Mutations in a nanobody modelled against a Lactococcus lactis DUF7339 protein

A glutamate projects from a helix in the middle of the site examined here, with a tryptophan one turn before it and two leucines about a turn after. The site belongs to a DUF7339 domain-containing protein from Lactococcus lactis, and the binder was a 117-residue nanobody. All structures and all changes in binding were computed, not measured.

Target sequence: MIQEEDFWNLIEQKLLEKKMSFGELSRKILKNGSDGQIYDKRAKNLYPSIKTLKRLSFLFTDDELYLICRGNEKSGYDNYALTLHPSKELIQKQRLRRKLQRAISFL

Starting nanobody: QVQLVESGGGLVQAGGSLRLSCAASGITVRHYIMAWYRQDPGKQRALVARILTYGSANYDDSVKGRFTISRDNAKNTVHLQMNSLKPEDTAVYYCNALDLMTLEDYWGQGTQVTVSS

Structure prediction before any mutation:
């Protein structure tokens, strides 16, 4: 799981790469103005709802979505991660990191 | 009436260091993507370093490990620490502020950096 500021940094990097403003992103993912929450969530450094995250998924690879969602306590995130197809390289890297974290905590 | 004012440029010998500063008024640097660009005569401005609103930084490959961009929200300033300077770092350096909401940006007037061998 990544932190909220890392999530928003990743959004900003994706927008820069696509030469897309945040205003354009907001309009692209809104239906009938119902998800104006994206502005509020960014301003407060909070994860969006799972509904909004799924609308944002076109910005991310499965590996990136997995890093965002796996082990995240935000409602719906961890369950969404279980439907993703992260690379074997990412899964192995995450298992190694967890083993190292446990070993460090026993020192 | 957004204003970006660069300072800290000058003449320095190769291997030396400079710290560029960008003082902002009319905007809050916390809410902008801040960057340093360089310009060589007859060329377009090229990105040197960028700091995203949540603190992640991007660098041109030629300056990685030597330059560090940072933001001081309390002073409303952005800095470029330039270490291990080389003659090829000689250029005019510009501060840039990008509003991610619109992709509109603002520029400073630039500061000359000259690195002698």

Residues are numbered sequentially along each chain, without an antibody numbering scheme. Each design was compared with the parent sequence, meaning the best one up to that point.

Design 1. Tryptophan was put in place of Met101, a CDR3 residue that lay against the target's Phe22 and Tyr39 and shared a main-chain hydrogen bond with Gly23. Computed binding went down. The complex could not be modelled reliably, perhaps because a rigid indole did not fit where flexible methionine had.

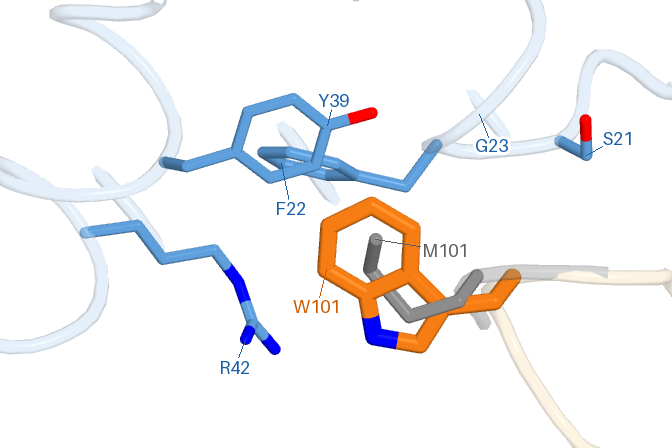
Tryptophan (orange) in place of Met101 (gray), with target residues in blue, including Phe22, Gly23 and Tyr39. Each close-up shows one of several predicted models, with close polar atoms joined by dashes; the text counts only contacts that most of the models share.

Design 2. Arginine replaced Thr53 of CDR2, which rested on the target's Glu12 and hydrogen-bonded to it through both backbone and hydroxyl. The modelled interaction got much weaker, and no dependable binding geometry emerged. Opposite charge evidently could not substitute for the short threonine's close fit.

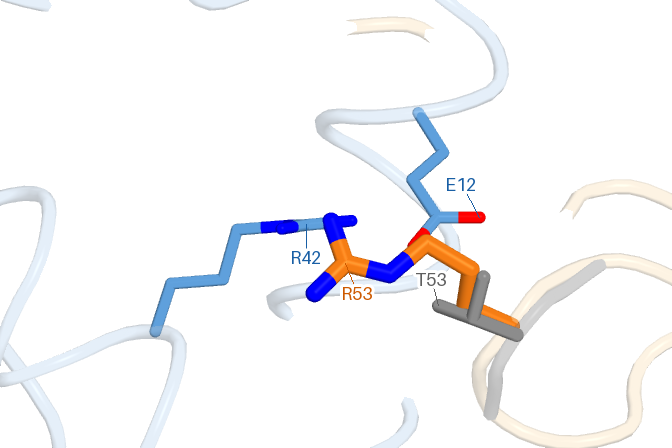
Arginine at position 53, overlaid on the parent's pose near target Glu12 and Arg42.

Design 3. This design had tryptophan in place of Tyr54. The CDR2 tyrosine touched the target's Glu5, Trp8 and Asn45, with hydrogen bonds from its backbone to Asn9 and from its hydroxyl to the backbone of Arg42. The mutation was predicted to be neutral and was not kept. Tryptophan retained the three packing partners but neither bond, suggesting that a broad ring mattered more than those bonds.

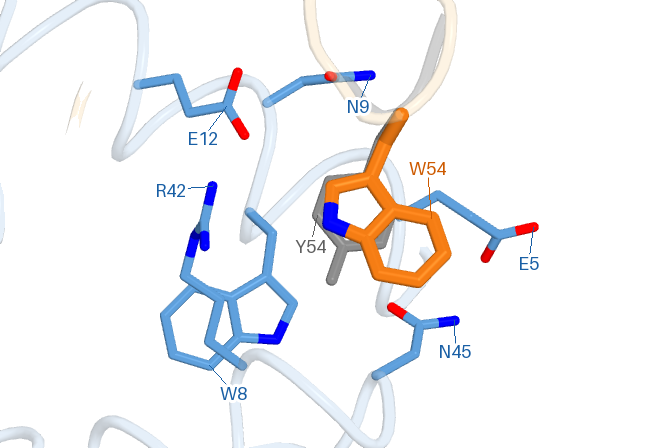
Tryptophan in place of Tyr54, among target Glu5, Trp8, Asn9, Arg42 and Asn45.

Design 4. Phenylalanine took the place of Ile33, which made a hydrophobic contact from CDR1 to the target's Leu16. Computed binding fell sharply, and the nanobody's placement became uncertain. The ring may have been too large for the gap.

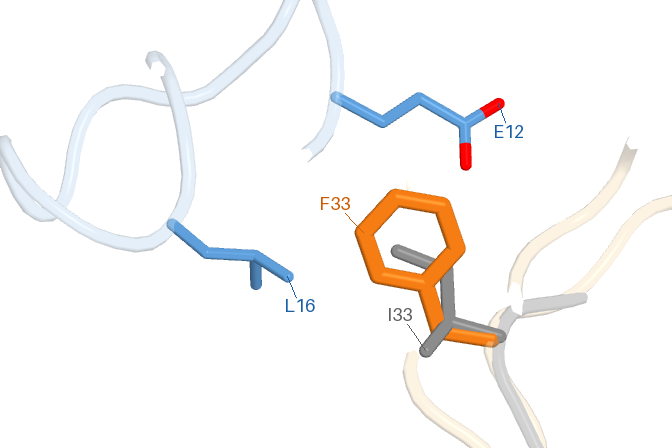
Phenylalanine at position 33, superposed on the parent's pose beside target Glu12 and Leu16.

Design 5. Histidine was substituted for Thr53, the residue doubly bonded to the target's Glu12. This was predicted to be strongly deleterious, and it yielded no trustworthy model. Imidazole can donate a hydrogen bond, but probably not from where the small hydroxyl had sat.

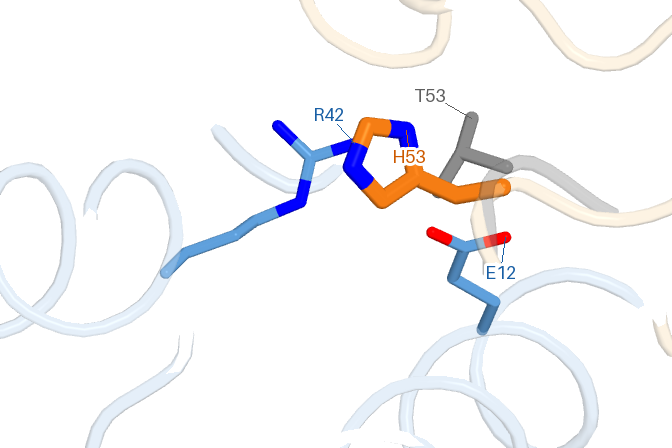
Histidine at position 53, overlaid on the parent's pose with target Glu12 and Arg42.

Design 6. Glycine replaced Ser56, a CDR2 residue lying against the target's Asn9. Computed binding went up, and this design became the parent sequence. Gly56 only grazed Asn9, so the contacts did not explain the gain; added backbone freedom may have let the loop settle better.

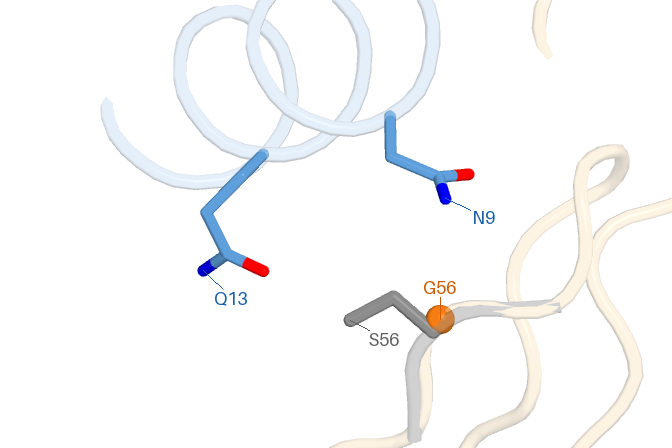
Glycine in place of Ser56, near target Asn9 and Gln13.

Design 7. Arginine was placed at Leu100 in CDR3, where leucine had nestled against the target's Glu12 and Leu15 and formed a main-chain hydrogen bond with Phe22. The modelled interaction got weaker. That bond survived, but the arginine left Glu12 and Leu15 and lay against the target's Arg42, which the binder's Tyr54 now also touched. Lost hydrophobic packing and repulsion between like charges were the likely costs.

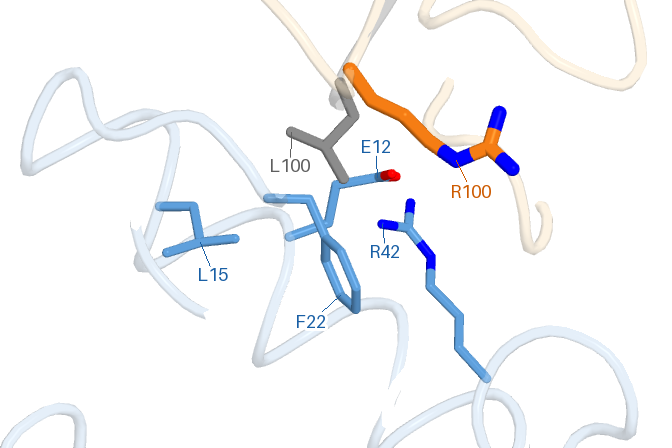
Arginine in place of Leu100, with target Glu12, Leu15, Phe22 and Arg42.

Design 8. Asparagine stood in place of Thr53 and its hydroxyl bond to the target's Glu12. Computed binding dropped steeply, leaving the docking unresolved. Even a modest polar side chain apparently could not reproduce threonine's geometry.

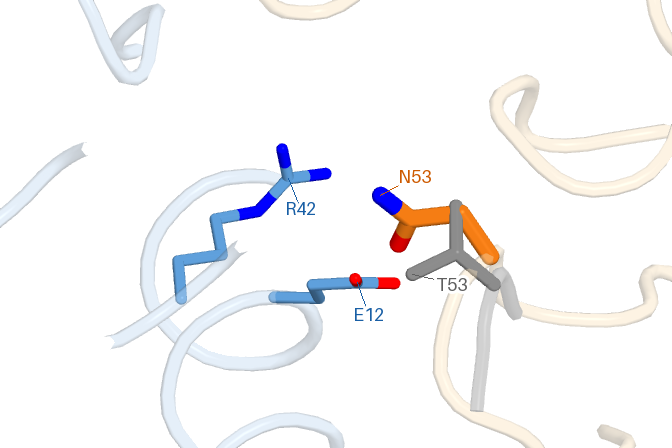
Asparagine at position 53, laid over the parent's pose near target Glu12 and Arg42.

Design 9. Glutamate replaced Tyr54, whose ring covered the target's Glu5, Trp8 and Asn45. The predicted effect was severely deleterious, with no credible arrangement of the two chains. The mutation removed the ring and would have brought negative charge near the target's Glu5 and Glu12, either of which could have contributed.

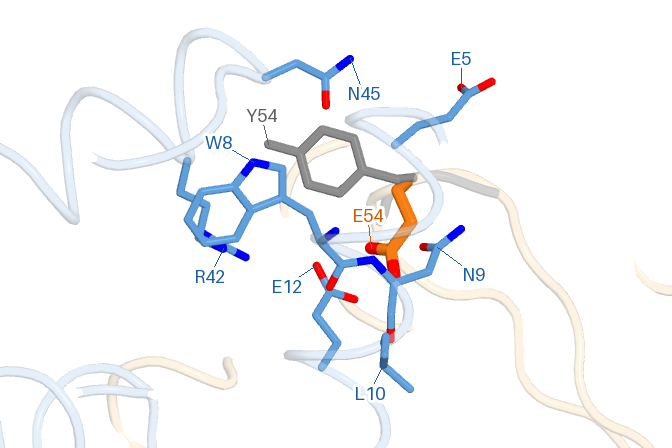
Glutamate at position 54, overlaid on the parent's pose among target Glu5, Trp8, Glu12, Arg42 and Asn45.

Design 10. Aspartate was put in place of Met101, which in this parent touched the target's Phe22 and Tyr39 and made backbone hydrogen bonds to Ser21 and Gly23. Computed binding was essentially unchanged, and methionine stayed. Aspartate kept only the Gly23 bond but added a salt bridge to the target's Arg42, which plausibly offset the losses.

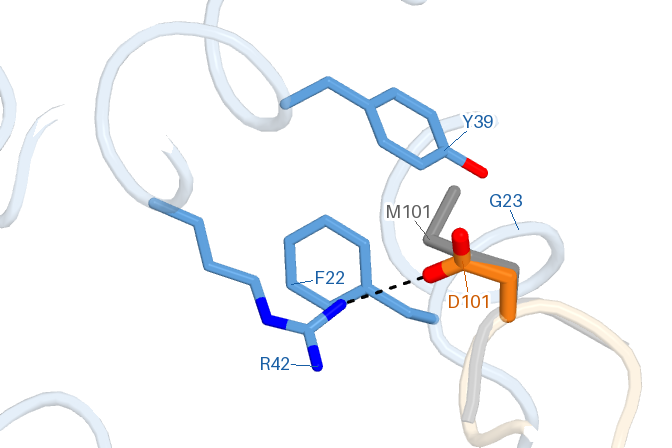
Aspartate in place of Met101, with target Phe22, Gly23, Tyr39 and Arg42.

Design 11. Valine replaced Thr53, exchanging the hydroxyl that bonded to the target's Glu12 for a methyl group. The modelled interaction got far weaker. Valine preserved both the packing and the backbone bond to Glu12 and lost only the side-chain bond. Because the two residues are nearly identical in shape, this pointed to the hydroxyl as the critical feature.

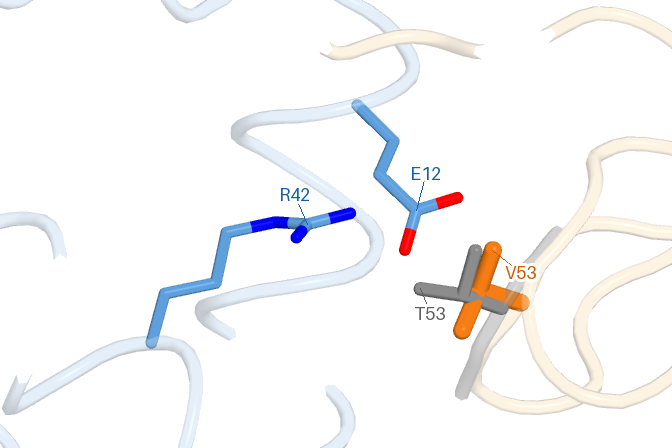
Valine in place of Thr53, beside target Glu12 and Arg42.

Design 12. Asparagine was substituted for Tyr54, the binder's contact with the target's Glu5, Trp8 and Asn45. Computed binding went down greatly, and the model gave no reliable placement. Since asparagine is uncharged, losing the large ring seemed harmful in itself.

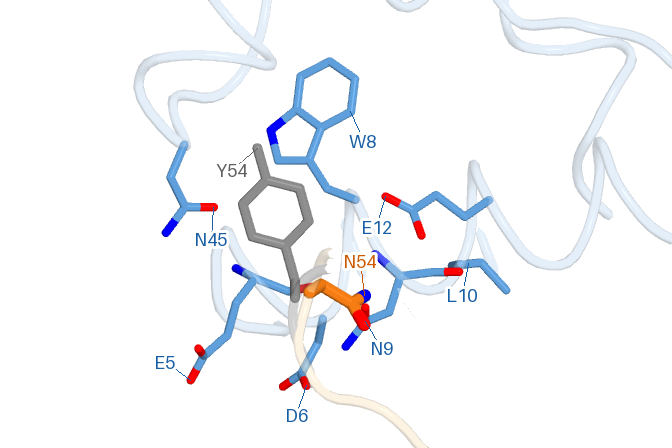
Asparagine at position 54, superposed on the parent's pose near target Glu5, Trp8, Asn9 and Asn45.

Design 13. Phenylalanine in place of Tyr54 removed the hydroxyl that bonded to the backbone of the target's Arg42. The mutation was predicted to be beneficial and joined Gly56 in the parent sequence. The ring still met Glu5, Trp8 and Asn45 and now also lay against Arg42. Position 54 lost its backbone bond to Asn9, but the binder's Gly56 gained one, and Thr53 acquired a hydrogen bond to Arg42. Without the hydroxyl, the loop may have seated more snugly.

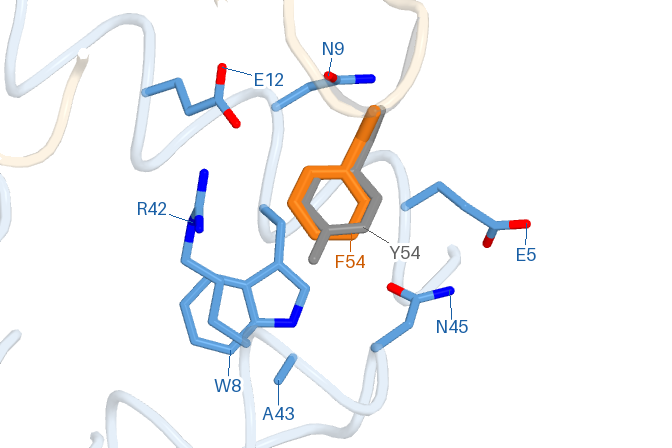
Phenylalanine in place of Tyr54, among target Glu5, Trp8, Asn9, Arg42 and Asn45.

Design 14. Asparagine replaced Thr102, a CDR3 residue that only brushed the target's Ser21. Computed binding held level, and the parent was retained. The new contact was equally marginal, as expected at the rim of an interface.

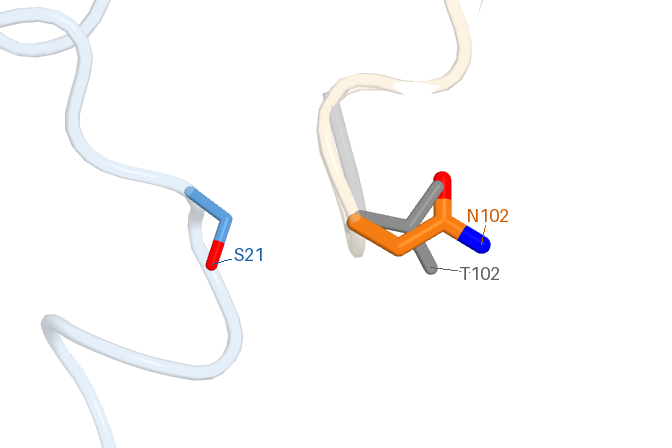
Asparagine in place of Thr102, near target Ser21.

Design 15. Histidine took the place of Phe54, which lay against the target's Glu5, Trp8, Arg42 and Asn45. The modelled interaction got much weaker. Histidine lost the Glu5 contact, kept the others, and formed hydrogen bonds to Glu12 and the backbone of Arg42. Those bonds apparently could not make up for a smaller, more polar ring.

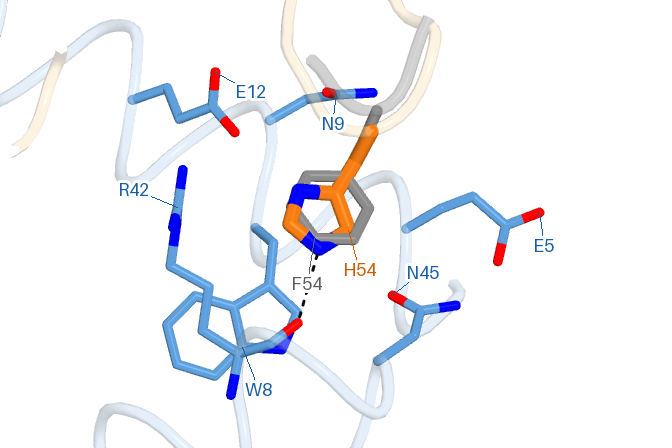
Histidine in place of Phe54, with target Glu5, Trp8, Glu12, Arg42 and Asn45.

Design 16. Aspartate in place of Met101 was tested in the parent carrying Phe54, where methionine still touched the target's Phe22 and Tyr39. The mutation was predicted to be neutral and was not adopted. The Gly23 bond persisted and the salt bridge to Arg42 formed again, while the aromatic contacts, the Ser21 bond and the bond from the binder's Thr53 to Arg42 disappeared. Gains and losses seemed to cancel.

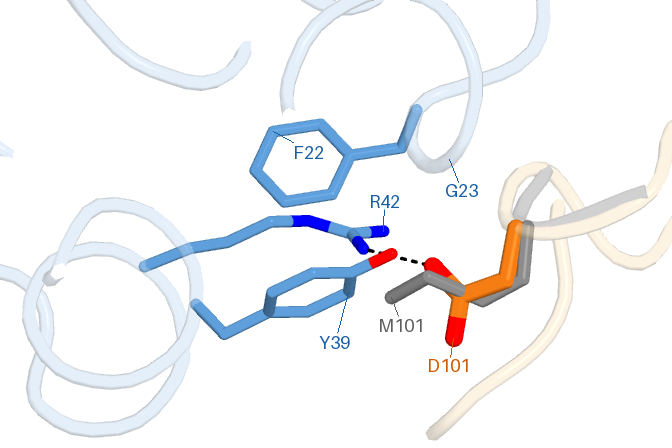
Aspartate in place of Met101, beside target Phe22, Gly23, Tyr39 and Arg42.

Design 13 was the best overall, with glycine in place of Ser56 and phenylalanine in place of Tyr54. Its computed binding was far stronger than that of the starting nanobody, although its interface was predicted with only moderate confidence.

Final nanobody: QVQLVESGGGLVQAGGSLRLSCAASGITVRHYIMAWYRQDPGKQRALVARILTFGGANYDDSVKGRFTISRDNAKNTVHLQMNSLKPEDTAVYYCNALDLMTLEDYWGQGTQVTVSS

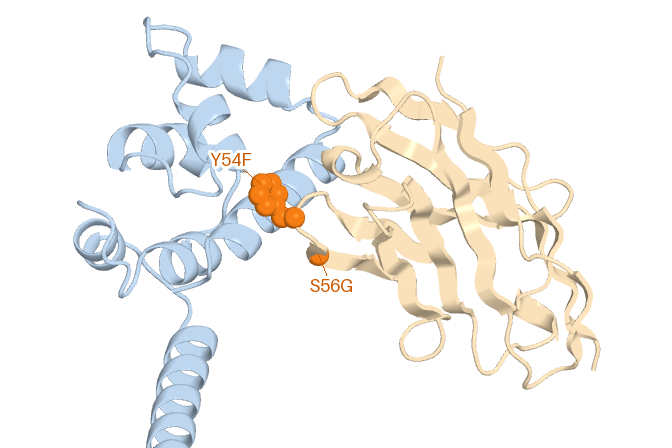
The final complex, with the target in pale blue, the binder in pale orange and the mutated side chains as orange spheres.

The predictions favored a closely fitted CDR2. Position 53 needed threonine's small hydroxyl against the target's Glu12, and every replacement tried was strongly disfavored. Position 54 needed a large, mostly nonpolar ring against the target's Trp8: phenylalanine did best, tyrosine and tryptophan came next, and histidine, asparagine and glutamate fared badly. Glycine was preferred to serine at position 56.

Elsewhere, the models favored aliphatic side chains against the target's leucines, with Ile33 on Leu16 and Leu100 on Leu15. Position 101 accepted either methionine against the target's Phe22 and Tyr39 or aspartate paired with its Arg42, and position 102 tolerated a polar exchange. The binder's Arg50, Leu52 and Leu103 also made contact but were not varied. The predictions argued against bulky rings at positions 33 and 101, and against positive charge at position 100, next to the target's Arg42.